The target was an ArsR family transcriptional regulator from Candidatus Woesearchaeota, possibly just one domain of it: MYIDMMSDLNLFKALGEETKHKILQVLSDGERCACEIPSKIDRTQSNTSMHLAKLLEWGIIKFRRDGKKILYSIKDNRVNALFKVLKVKK

The starting binder was a nanobody, numbered here sequentially along its chain: QVQLQESGGGLVQAGGSLRLSCAASGTISDLGLVGWYRQAPGKERELVAGIYFDDNTFYADSVKSRFTISRDNAKNTVYLQMNSLKPEDTAVYYCAAMEGDDSGTMYWGQGTQVTVSS

Folding the sequences together gives this model.
Amino acid sequence: MYIDMMSDLNLFKALGEETKHKILQVLSDGERCACEIPSKIDRTQSNTSMHLAKLLEWGIIKFRRDGKKILYSIKDNRVNALFKVLKVKK
Amino acid sequence: QVQLQESGGGLVQAGGSLRLSCAASGTISDLGLVGWYRQAPGKERELVAGIYFDDNTFYADSVKSRFTISRDNAKNTVYLQMNSLKPEDTAVYYCAAMEGDDSGTMYWGQGTQVTVSS
């Protein structure tokens, strides 16, 4: 049996890092415009974008273009499952 | 499929400048996000800078104000202007891109060596 250890480790790294954790909490309620996320997590746009790019690289989130908007959403369904177990508040 | 090819690397003395280029085989403006990564020997690969399709840019703190990412759609190319180079910037630099669809597919270039001598 093969276990994708890198995917699991990256998920735990993301949930264990404060900024990425906050991003995933914001996205747990559904798709969000990139323009909203920095203020919701109390970080700069540049810092937020660096963390979002890492989450994209790790396959935890995805984005799509809607006109001029960038919309982020959860890709790895395990994020929402883990938040449900932890009963994480917004 | 998108192919990415980096160029512009080389040897430069500290304080110098280089401009890296990332040419795409597909239309670069169809790529939702293009980024530059670097990896020094014995270190983890790190994201250096990125540019979205709407020209929104972002940078790692270690390169902020010294590096500038830009896109030229007419030349189908993304650039990384690297100024005030330090020996710590020595690494293989990789271009990477995502289309911004549900696939999450990342495309990677082969890398270009940047060496900054003191």

The site had a helical stretch, from Q45 to E57, beside strands and a turn running from K62 to Y72, with K75 just beyond. The nanobody met the helical part with framework and CDR residues, and reached the strands through its CDRs. All the structures and binding effects described here were computed, not measured.

## F53→R

When F53→R was introduced into the starting design, predicted binding declined sharply. In CDR2, F53 had rested against the target's R65, K68 and I70, and the mutant could not be placed reliably. A ring can lie along the hydrocarbon stems of basic residues, whereas arginine probably brought unwelcome positive charge.

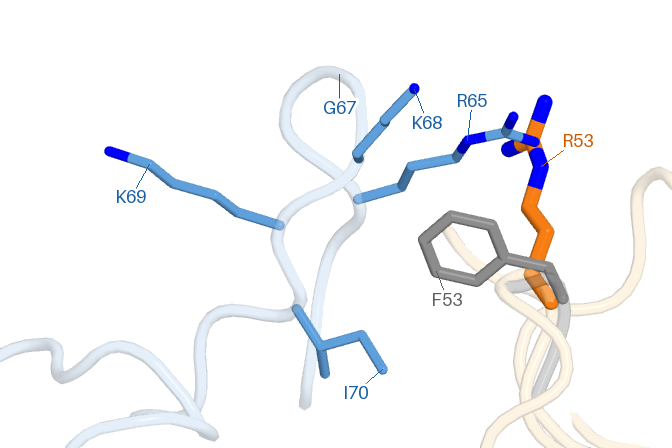
F53→R laid onto the earlier pose near target R65, K68 and I70, with the old side chain gray, the new one orange and the target blue. In every panel, a dashed line is a polar contact in that particular model; only those that persist from model to model count as bonds in the text.

## Y52→F

The modelled interaction benefited from Y52→F, which became the running best. This CDR2 ring kept its contact with target I70 but gave up a hydrogen bond to Y72. Elsewhere, binder Y37 gained a hydrogen bond to E57 and L47 reached K54, while Y59 lost its backbone bond to S46. Shedding the hydroxyl may have let the ring settle better into greasy surroundings.

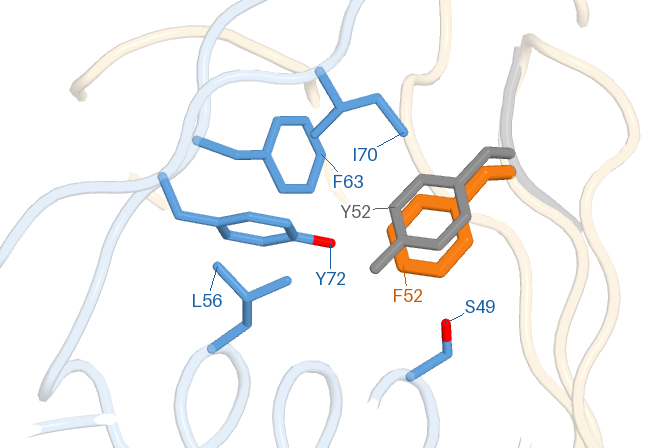
Y52→F among target S49, L56, F63, I70 and Y72.

## M98→Y

The model suggested that M98→Y left affinity about where it was. Tyrosine at this CDR3 position covered the target's L56 and F63, as methionine had. Either side chain apparently served this hydrophobic patch, and methionine stayed.

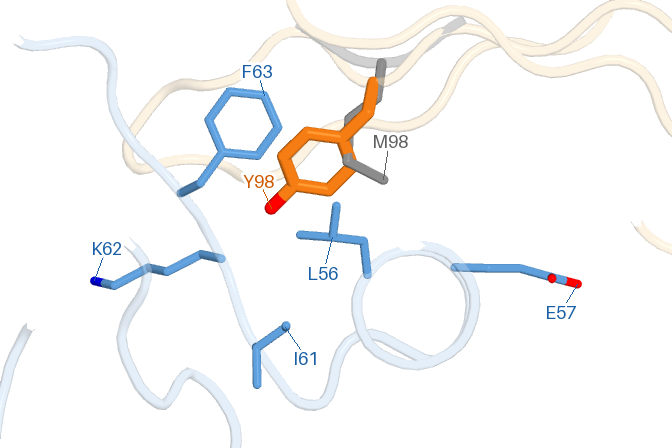
M98→Y beside target L56, K62 and F63.

## Y59→M

Carrying Y59→M, the binder was predicted to bind like the running best. Both the old and new CDR2 residues only grazed the target's S46 and M50, so there was probably little to lose. Tyrosine was kept.

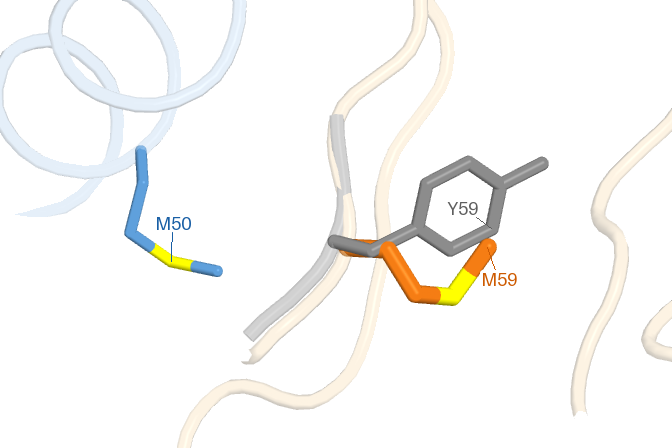
Y59→M near target M50.

## G100→A

G100→A improved predicted binding and joined Y52→F in the running best. In CDR3, glycine had merely skimmed the target's F63, R64 and R65, whereas alanine sat against F63 and R64. Binder D101 gained a main-chain hydrogen bond with F63, D102 nestled against K62, and D30 formed a salt bridge with R65. The methyl group plausibly added surface while steadying the loop along the strand.

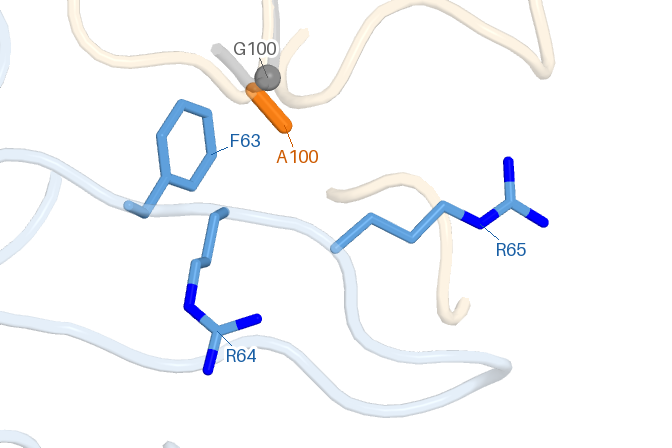
G100→A alongside target F63, R64 and R65.

## M106→R

With M106→R introduced, computed binding held steady, and the substitution was set aside. The CDR3 methionine had leaned on target E57. Arginine might have paired with that carboxylate, but it scarcely reached it and formed no salt bridge.

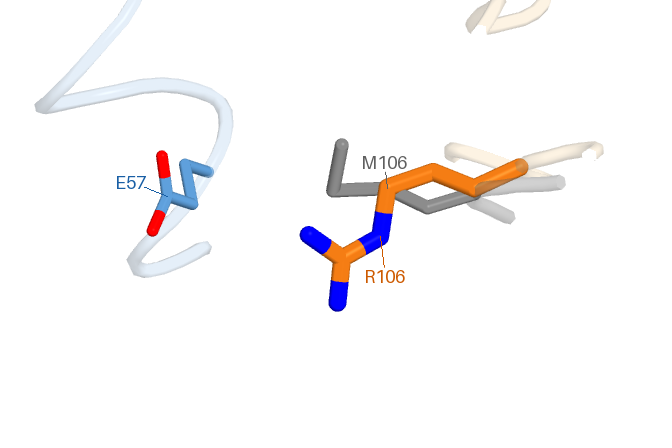
M106→R near target E57.

## F58→Q

The predicted interaction suffered badly with F58→Q. The CDR2 ring had lain across S49, M50 and A53 on the target helix, which glutamine only brushed. Binder L33 lost A53, F52 lost L56, and Y37 lost its hydrogen bond to E57. New polar contacts, including salt bridges from binder E44 to K13 and R45 to E57, did not compensate, suggesting that the ring helped seat the wider interface.

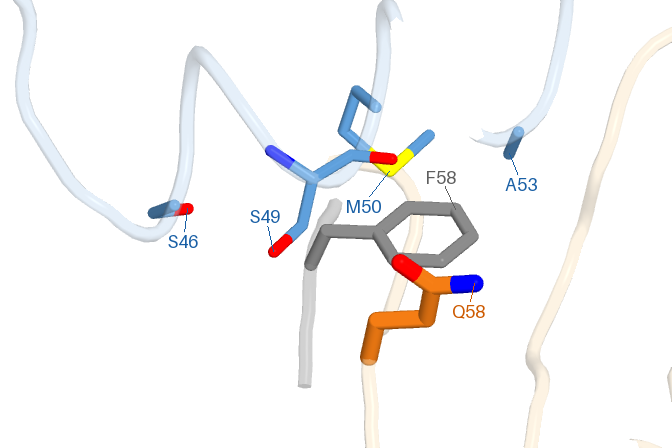
F58→Q facing target S46, S49, M50 and A53.

## A100→P

The model put affinity with A100→P at about its previous level. Proline met the target's F63 and R64 just as alanine did. Both are compact and restrict the backbone more than glycine, which may be what this position favored. Alanine remained.

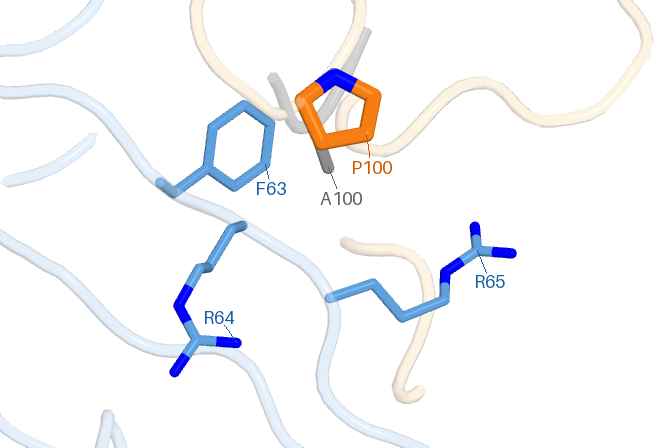
A100→P alongside target F63, R64 and R65.

## F58→V

Carrying F58→V, the binder was expected to bind far worse than the running best. Valine held on to target S49 and M50 but not A53, and binder L33, Y37 and F52 lost the same contacts as with glutamine. Hydrophobicity alone was evidently insufficient, so the ring's breadth probably mattered.

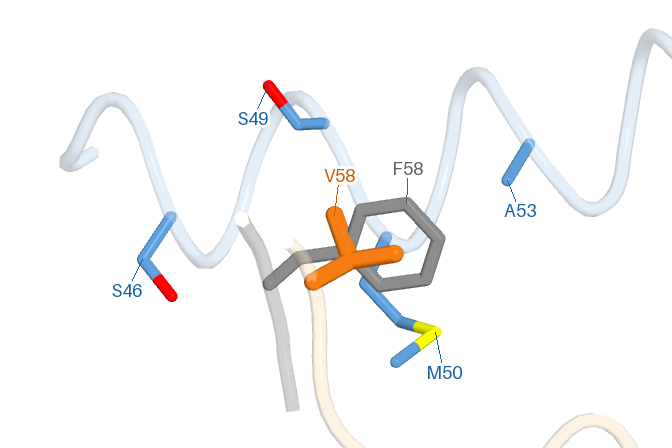
F58→V facing target S46, S49, M50 and A53.

## F52→S

F52→S reduced predicted binding relative to the running best. By now F52 sat among the target's S49, L56, F63 and I70, while serine kept only a faint touch on I70. Binder Y37 let go of E57 and the D30 bridge to R65 broke, though Y59 regained its backbone bond to S46. Serine presumably left a largely nonpolar hollow unfilled.

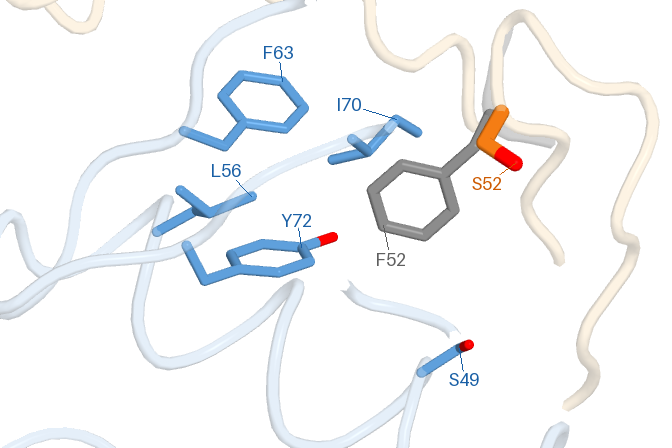
F52→S among target S49, L56, F63, I70 and Y72.

## F58→N

When F58→N was introduced, modelled binding fell steeply. Asparagine retained target S49 and M50 but lost A53, and new links from binder S29 to R65 and R45 to E57 did not rescue it. Here the neighbouring contacts survived, which pointed to the ring's own coverage of the helix as the likely common loss in these mutants.

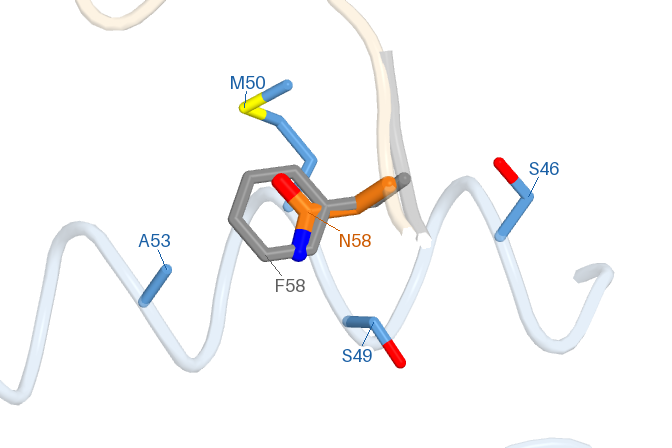
F58→N facing target S46, S49, M50 and A53.

## D102→K

The computed interaction was essentially unaffected by D102→K, which was not kept. The CDR3 aspartate had formed a salt bridge with target K62 and a backbone hydrogen bond to K75, while lysine found no stable partner. Binder D101 took up a contact with R64 as A100 lost one. A flexible lysine may simply have turned toward solvent, and the bridge seemed dispensable.

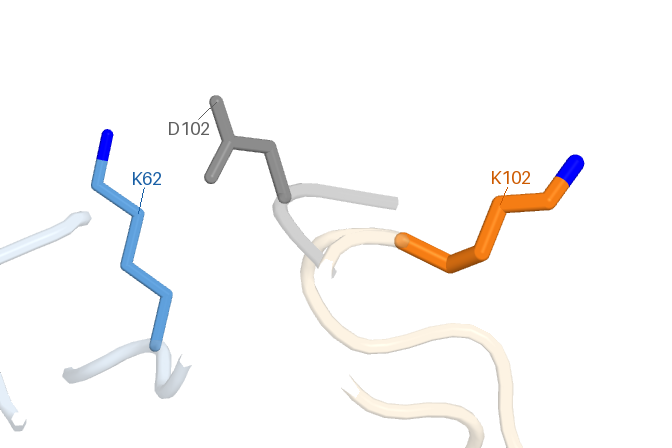
D102→K near target K62.

## S103→G

According to the model, S103→G left affinity much as before, so serine stayed. This CDR3 position lost its backbone hydrogen bond to target K75, and neighbouring D102 lost its hold on both K62 and K75. Again, the polar contacts on this part of the loop appeared to contribute little overall.

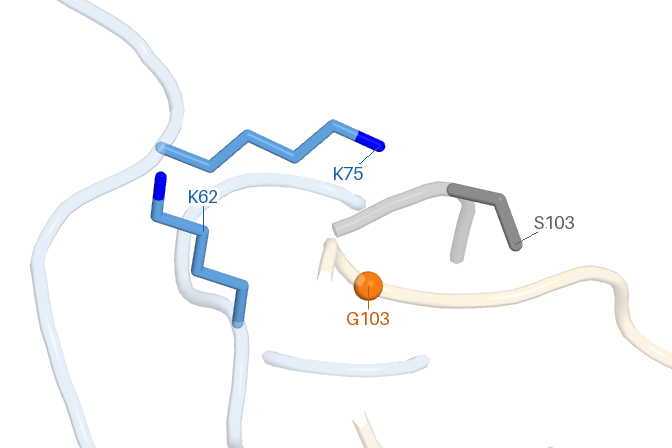
S103→G near target K62 and K75, with the old binder laid onto the new pose.

## Y59→W

With Y59→W, the binder was predicted to match the running best. Where tyrosine had skirted target S46 and M50, tryptophan settled against S46 and bonded to it through the backbone. The extra contact brought no evident gain, perhaps because it lay at the rim, and was not carried forward.

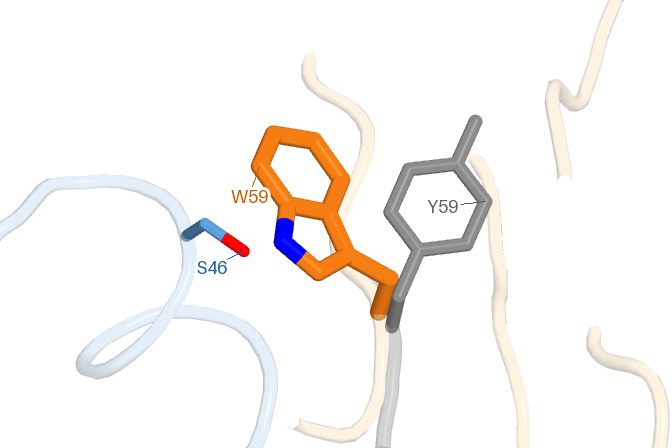
Y59→W beside target S46.

## M106→A

M106→A did essentially nothing to expected binding. Alanine made no lasting contact in place of methionine's with target E57, and binder D102 lost its backbone bond to K75. Taken with the arginine mutant, this suggested that M106 bore little load, though it was retained.

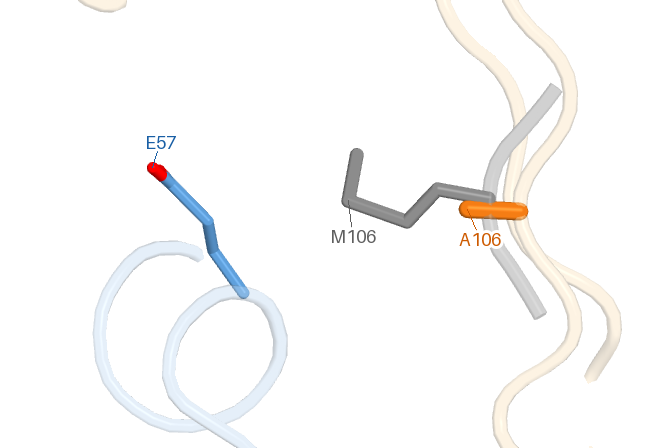
M106→A near target E57.

## Y59→T

When Y59→T was introduced, predicted binding stayed level, and the running best stood. Threonine kept only a glancing contact with target S46 and none with M50. Large, flexible and small polar side chains had all been tolerated here, as expected of a peripheral position.

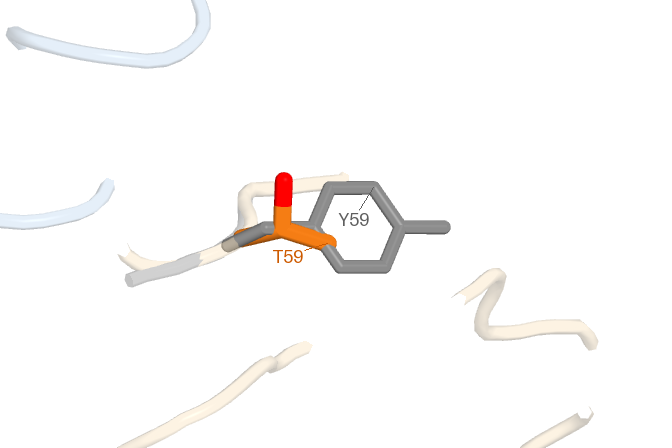
Y59→T, with no target residue close enough to be drawn.

## L33→R

The modelled interaction suffered with L33→R. Like the CDR1 leucine, arginine touched the target's A53 and F63, and it added a hydrogen bond to the A53 backbone, while binder M106 lost E57. The contacts alone did not explain the decline, but burying a charge in this hydrophobic spot may have cost more than the bond returned.

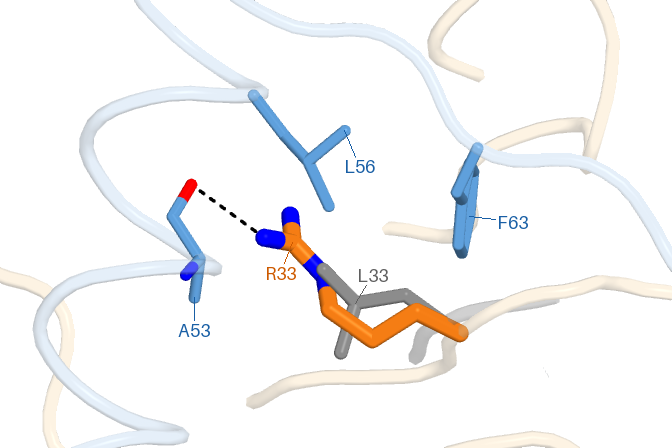
L33→R among target A53, L56 and F63.

## What the target wants

The best design overall carried Y52→F and G100→A. It was predicted to bind far better than the start, with a confidently modelled interface: QVQLQESGGGLVQAGGSLRLSCAASGTISDLGLVGWYRQAPGKERELVAGIFFDDNTFYADSVKSRFTISRDNAKNTVYLQMNSLKPEDTAVYYCAAMEADDSGTMYWGQGTQVTVSS

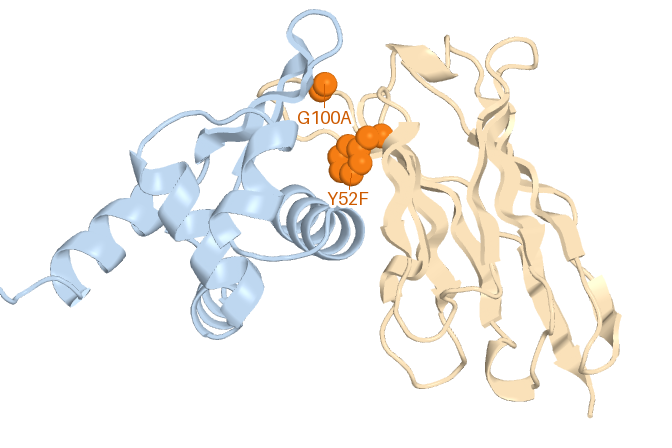
The final complex, with the target pale blue, the binder pale orange and the side chains that differ from the start as orange spheres.

The predictions favored a hydrophobic core built around three CDR2 phenylalanines. Binder F58 covered the target's S49, M50 and A53, F52 filled the space by L56, F63 and I70, and F53 lay along the turn around R65 to I70. Position 52 did better with phenylalanine than with tyrosine or serine. Beside these, leucine suited position 33, methionine or tyrosine suited 98, and a compact alanine or proline at 100 held CDR3 against the target's F63 and R64.

Binder positions 59, 102, 103 and 106 tolerated every substitution tried, even when hydrogen bonds or a salt bridge disappeared. What the predictions argued against was trading the rings at 52 and 58 for smaller or polar side chains, and placing arginine at 33 or 53, against the target's hydrophobic patch or its basic turn.